User: What chemical problem does this site on the bacterial DUF6398 domain-containing protein pose? Here are the sequences.

Target: MPKTTKTEHVPEAFQKVFDKITALTDDVCNKHLTQEYSDLARQLCRKRPSPLTYGTVNSWACGIVYALGHVNFLFDKANKPYMSAIDLCDAFGVAKSTGAAKAKIVRDALKMAQMNPNWYLPSKMGDNPMAWLISFNGVIVDARALPRDFQEEAHIKELIPYIPADKKYGKGLNVTERYRVISENKPL

Starting minibinder: DKFLKEKLKRMKELIKEFEKAAKKENQSKAVKIFKEAAKVAIEAAKRVFKKGPFSPEGEKTLKQISKLLKKIVKLHQKFLKEQLDKQ

Here is the predicted structure of the unmutated complex.
Amino acid sequence: MPKTTKTEHVPEAFQKVFDKITALTDDVCNKHLTQEYSDLARQLCRKRPSPLTYGTVNSWACGIVYALGHVNFLFDKANKPYMSAIDLCDAFGVAKSTGAAKAKIVRDALKMAQMNPNWYLPSKMGDNPMAWLISFNGVIVDARALPRDFQEEAHIKELIPYIPADKKYGKGLNVTERYRVISENKPL
Amino acid sequence: DKFLKEKLKRMKELIKEFEKAAKKENQSKAVKIFKEAAKVAIEAAKRVFKKGPFSPEGEKTLKQISKLLKKIVKLHQKFLKEQLDKQ
């Protein structure tokens, strides 16, 4: 069973579309936002190879950054960086209604709820409780309050993005729920 | 246990403050209140871990704090989704 044929190859035509989308998100993010937004947009583009069968490259690029903006509160003046949804869509040359529709498709496909740690700006991750709340012995706790050994186990299970006691970024966190259950039942 | 009961009272207050901010559609304040609730829960959990194994009373109060945290998480997610639908 060759895994390489299913997971390795993207047809060349699709790769060219992804490169064009990435070039657009890089351009807009670097001009108006931050490198972190650009990096997240590139990661997102690679994780969503499904339906780019219709619409323009600009509308998908806009939808990707719009979805990331939703997760990270880009459209709230109280946050930094800030950019209105209208200005963002204008930067891509896309009507706001079109950008919002594409963003919804992206959010639904990747379960991009607001504050989802998988799509949250890395520089702000420490201020995102959704990255650290886990279920421990039937009680919801912040993993940062646990001894390091439990933090390490939670990180290995991909429940938290890094081990806070070490103050390092870990692997990407695959959190589709607000809370995770550690299968281990150790009294504290 | 007086510390944990104070944190439980604070959680109840924060839920009421969250609902007020949500009614006024103040997303920035609602998110700030949610983050404060998480901080209160962290302080409660750290107190229990520092003092050793859970006493029955301490565990009960921590479970109550956990239930309120879960409630505000749900309120927070619902509110944010409603705000998104208006964009």

Advisor: The site mixes nonpolar side chains with charged ones, so a binder must cover greasy surface without stranding charges away from water. The starting design approaches it with its second and third helices. All structures and outcomes here are computed, not measured: each effect comes from comparing modelled interfaces. Every step is judged against the parent, the best design so far.

User: What does the binder swap F54V do?

Advisor: It is predicted to impair binding, so the parent stays. Binder F54 sits in a loop with no lasting hold on the target, and with valine the complex cannot be modelled reliably. The contacts do not explain why.

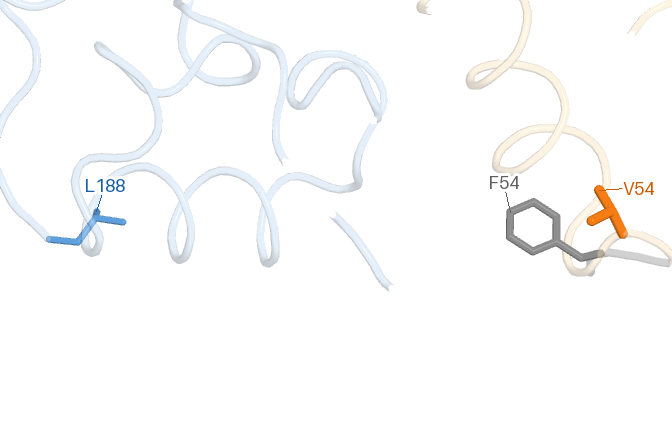
F54V near target L188, with the old side chain gray, the new one orange and target residues blue. Dashes in these pictures mark polar contacts in a single prediction; some don't hold up in repeat predictions, and the text doesn't count them.

User: What about E57K?

Advisor: Predicted binding is essentially unchanged, and the swap is not kept. Neither side chain at this third-helix position engages the target, which probably explains why reversing the charge matters little.

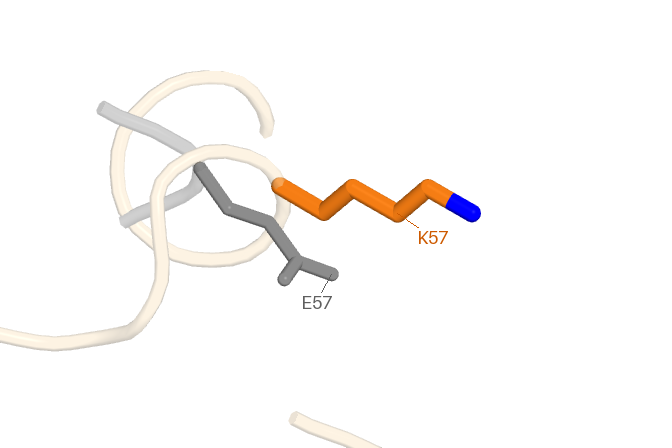
E57K, with no target residue close enough to draw.

User: And L80F?

Advisor: This is predicted to improve binding and becomes the parent. Both residues rest against target Q114 from the third helix, but the ring may offer a broader surface. The binder also repositions: its F49 gains target V141 and its S66 gains target V139, while its K35 loses a salt bridge to target D127. The benefit may therefore be spread across the interface.

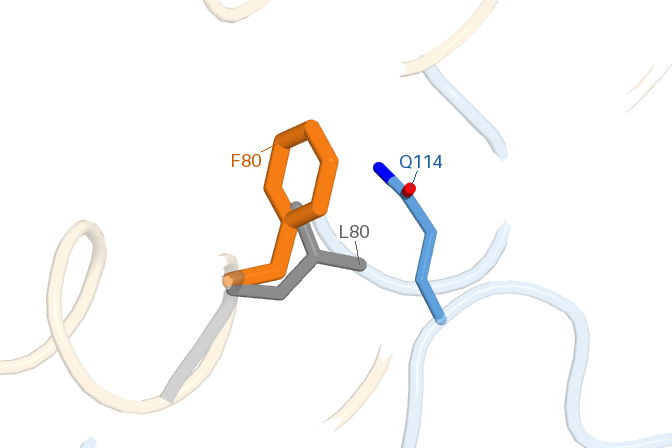
L80F beside target Q114, with the old binder laid onto the new pose.

User: How does I42L fare?

Advisor: A large improvement in binding is predicted, and the swap is carried forward. In the parent, this second-helix isoleucine touches target L133. Leucine instead lies against target D142, R144 and A145, and as the binder resettles, its K46 and F49 also reach A145. Leucine is the same size but branches farther from the backbone, so shape is the likely explanation.

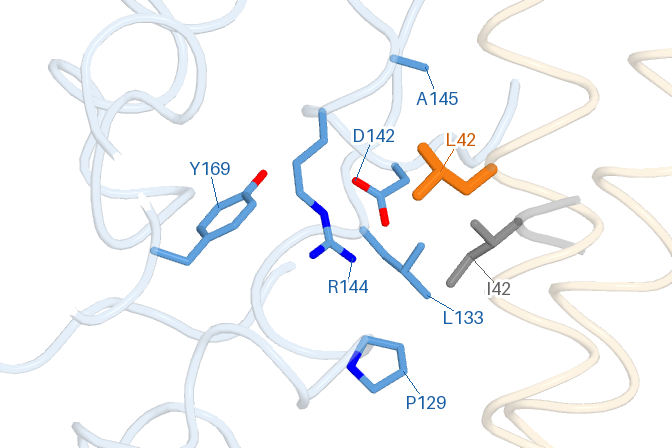
I42L among target P129, L133, D142, R144 and A145.

User: What happens with F34M?

Advisor: The model predicts impaired binding, so phenylalanine stays. From the second helix, its ring spans target M115, P129 and M130, whereas methionine retains only M115. Binder K46 and F49 also lose target A145. A flexible chain seems a poor substitute for a flat ring on this nonpolar patch.

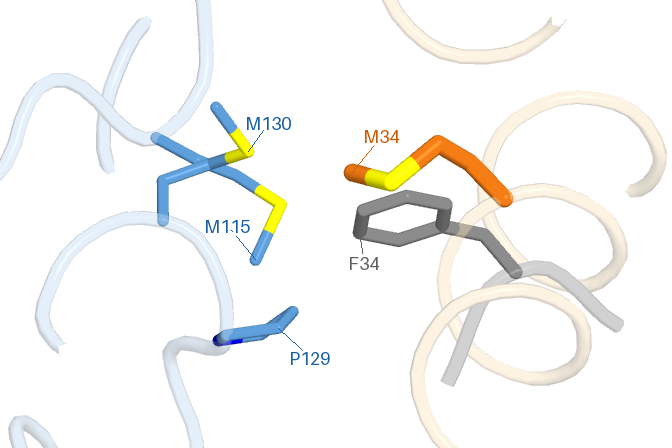
F34M beside target M115, P129 and M130.

User: Suppose S28K, V31L, S66F and L84Q come together?

Advisor: They are predicted to impair binding severely and are discarded. In the parent's second helix, S28 grazes target D76 and V31 meets target F73. In its third, S66 hydrogen-bonds to the backbone of target I140, and L84 lies against target H70 and R107. The variant has no dependable placement. Phenylalanine cannot supply serine's hydrogen bond, but no single swap can be blamed.

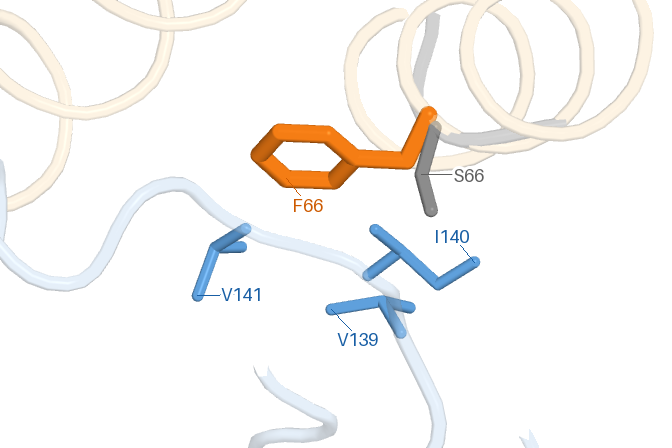
S66F near target V139, I140 and V141, with the variant laid onto the earlier design's pose.

User: What about F54D, back in the loop?

Advisor: Aspartate is predicted to improve binding and joins the parent. Like phenylalanine, it forms no persistent target contact. Elsewhere, binder K35 regains its salt bridge to target D127, and binder L84 reaches target Q114. A charged group may suit an exposed loop, though that is only an inference.

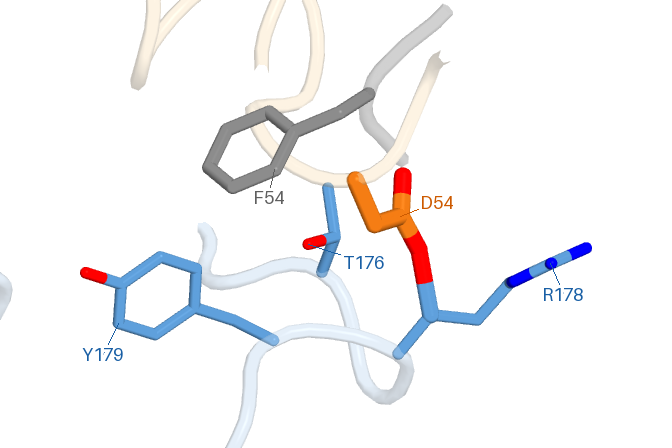
F54D near target T176, R178 and Y179.

User: Does I33T change anything?

Advisor: It makes no appreciable difference to predicted binding, so the parent stands. Neither isoleucine nor the more polar threonine engages the target from this spot on the second helix.

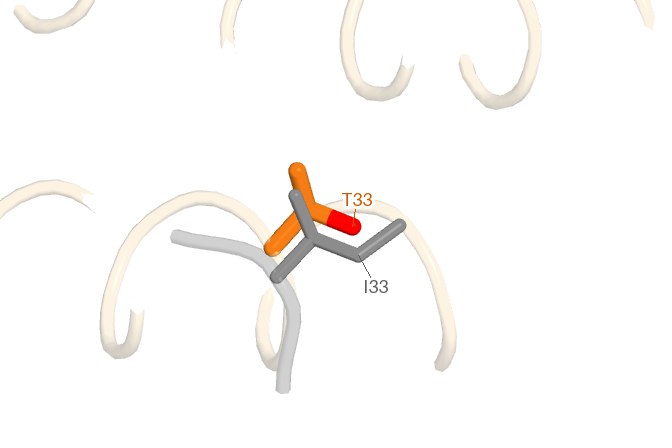
I33T, with no target residue within drawing range.

User: And K70I?

Advisor: Predicted binding stays level, and lysine is retained. Both side chains lean on target I140 from the third helix. Lysine's hydrocarbon stem probably already provides what isoleucine offers.

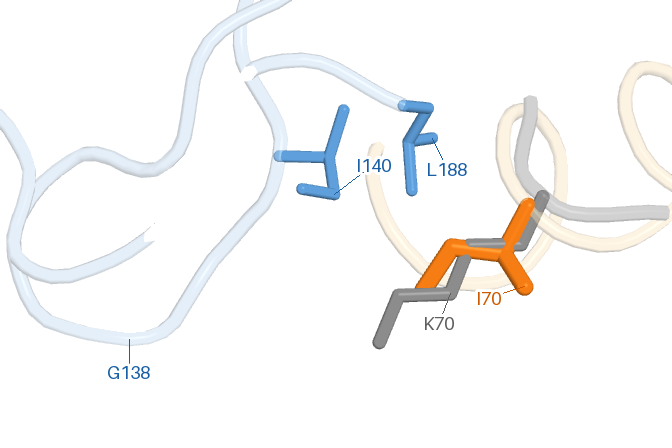
K70I near target G138, I140 and L188.

User: What does D54W do?

Advisor: It is predicted to impair binding, so aspartate remains. Tryptophan finds no stable partner on the target either. Aspartate has now outranked the nonpolar choices here, which fits a preference for a polar loop residue, although direct contacts offer no explanation.

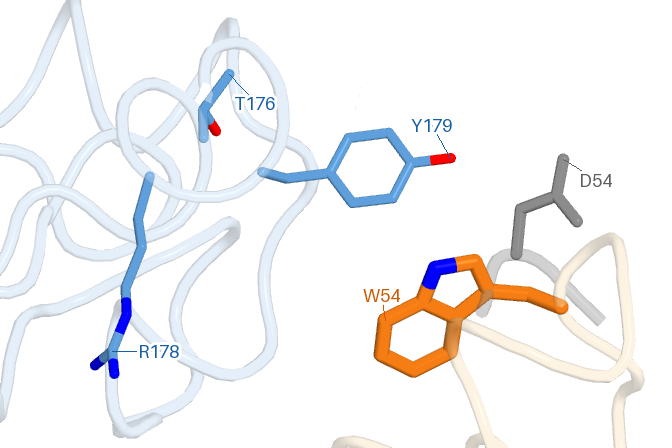
D54W near target T176, R178 and Y179.

User: How about L42Y, S66T, L69K and F80M together?

Advisor: Binding is predicted to be greatly impaired, and none is kept. The variant cannot be placed with confidence. In the parent, L42 covers target D142, R144 and A145, S66 bonds to target I140, L69 meets target L133, and F80 touches target F73 and Q114. Crowding at binder position 42 or a buried charge at 69 could contribute, but the effects cannot be separated.

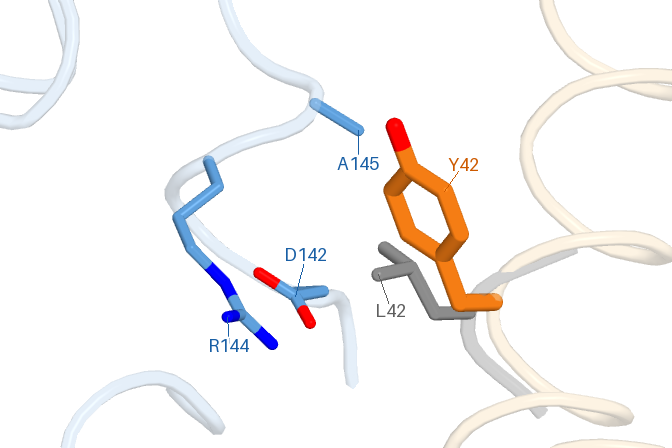
L42Y beside target D142, R144 and A145.

User: And S66N, L69I, F80Y and Q87V?

Advisor: This set is also predicted to impair binding sharply, leaving the parent in place. It alters the same third-helix contacts, along with the binder's terminal Q87, which touches target H70 and hydrogen-bonds through its backbone to target Y66. No trustworthy arrangement emerges, so the cause is unclear, even though several swaps look conservative.

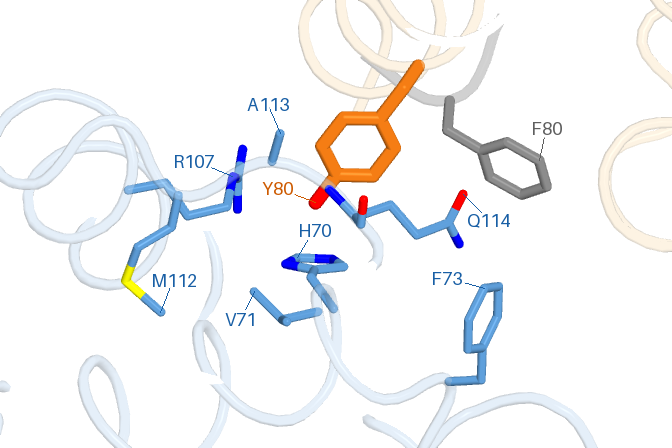
F80Y among target H70, F73, R107 and Q114.

User: What comes of V31A, A45S, H76F and L84M?

Advisor: Together they are predicted to improve binding, and all enter the parent. On the binder's second helix, A31 keeps target F73, while S45 brushes target V141 as well as A145. On its third, F76 adds target Q114 to histidine's contact with M115, and M84 preserves leucine's contacts with target H70, R107 and Q114. The nonpolar ring may cover its patch better, but no swap can be credited alone.

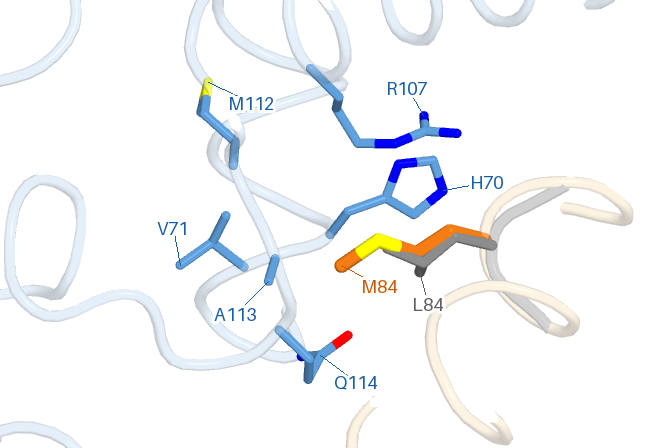
L84M among target H70, V71, R107 and Q114.

User: What about L62K, L69F, K70R and M84L?

Advisor: The prediction is a large impairment of binding, so they are dropped. All lie on the third helix. K62 gains a hydrogen bond to the backbone of target N137, and F69 adds target I140 to L133, but R70 lets go of I140 and L84 loses target Q114. The binder moves, and its L42 leaves target R144 and A145. The new contacts apparently fail to offset the losses.

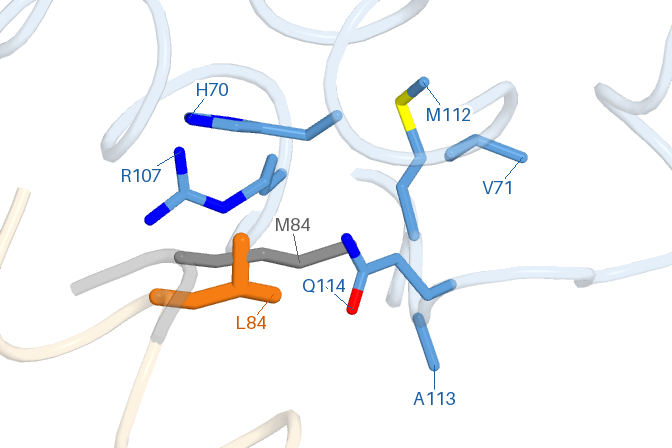
M84L among target H70, V71, R107 and Q114.

User: What does S66W do by itself?

Advisor: It is predicted to impair binding heavily, and serine stays. Serine sits against target V139 and I140 while hydrogen-bonding to the I140 backbone. Tryptophan touches target S135 and I140 but loses that bond. The binder is displaced, with its L42 and K46 losing target A145, which suggests there is too little room for the ring.

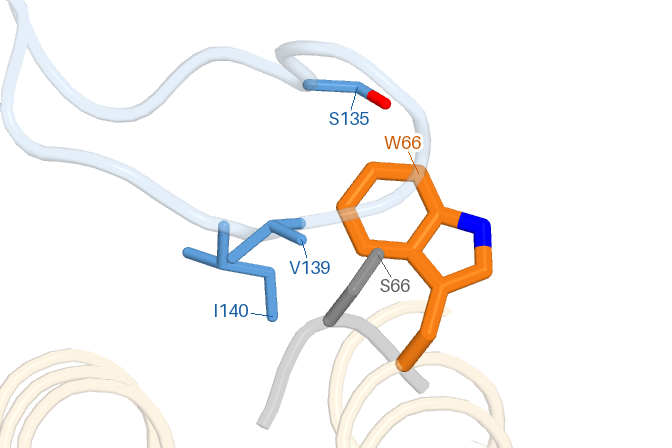
S66W beside target S135, V139 and I140.

User: And K46L?

Advisor: Predicted binding holds about steady, so the parent is unchanged. Either side chain reaches target A145 from the second helix, suggesting that this contact needs hydrocarbon more than charge. Binder M84 picks up target V71 without evident benefit.

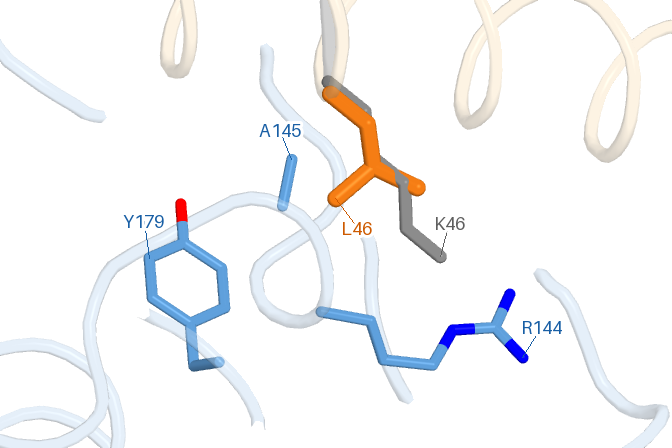
K46L near target R144, A145 and Y179.

User: Which design comes out best overall?

Advisor: The one carrying V31A, I42L, A45S, F54D, H76F, L80F and L84M. It is predicted to bind far better than the start, and its interface is modelled with confidence.

Final sequence: DKFLKEKLKRMKELIKEFEKAAKKENQSKAAKIFKEAAKVALEASKRVFKKGPDSPEGEKTLKQISKLLKKIVKLFQKFFKEQMDKQ

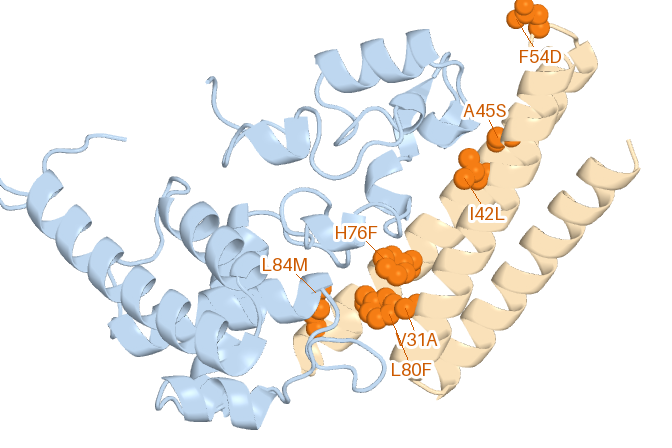
The final complex, with the target pale blue, the binder pale orange and side chains that differ from the start as orange spheres.

User: So what does this target want from a binder?

Advisor: The predictions favor well-fitted nonpolar side chains along both contacting helices. On the binder's second helix, that means leucine at 42 against target D142, R144 and A145, and phenylalanine at 34 over target M115, P129 and M130. Binder F49, never varied, covers target F136, A145, L146 and P147.

On the third helix, they favor phenylalanine at 80 beside target F73 and Q114, and a small serine at 66 bonding to the target's I140 backbone. Binder F76 and M84 extend the coverage, though they are supported only as part of a group. Binder D85, also untested, forms salt bridges with target K104 and R107.

Binder positions 33, 46, 57 and 70 tolerate the alternatives tried, and loop position 54 does best with aspartate. The predictions argue against bulk at 66, losing the ring at 34 and nonpolar residues at 54. They also counsel caution with combined swaps that disturb 66 or 69, since every such set fares far worse.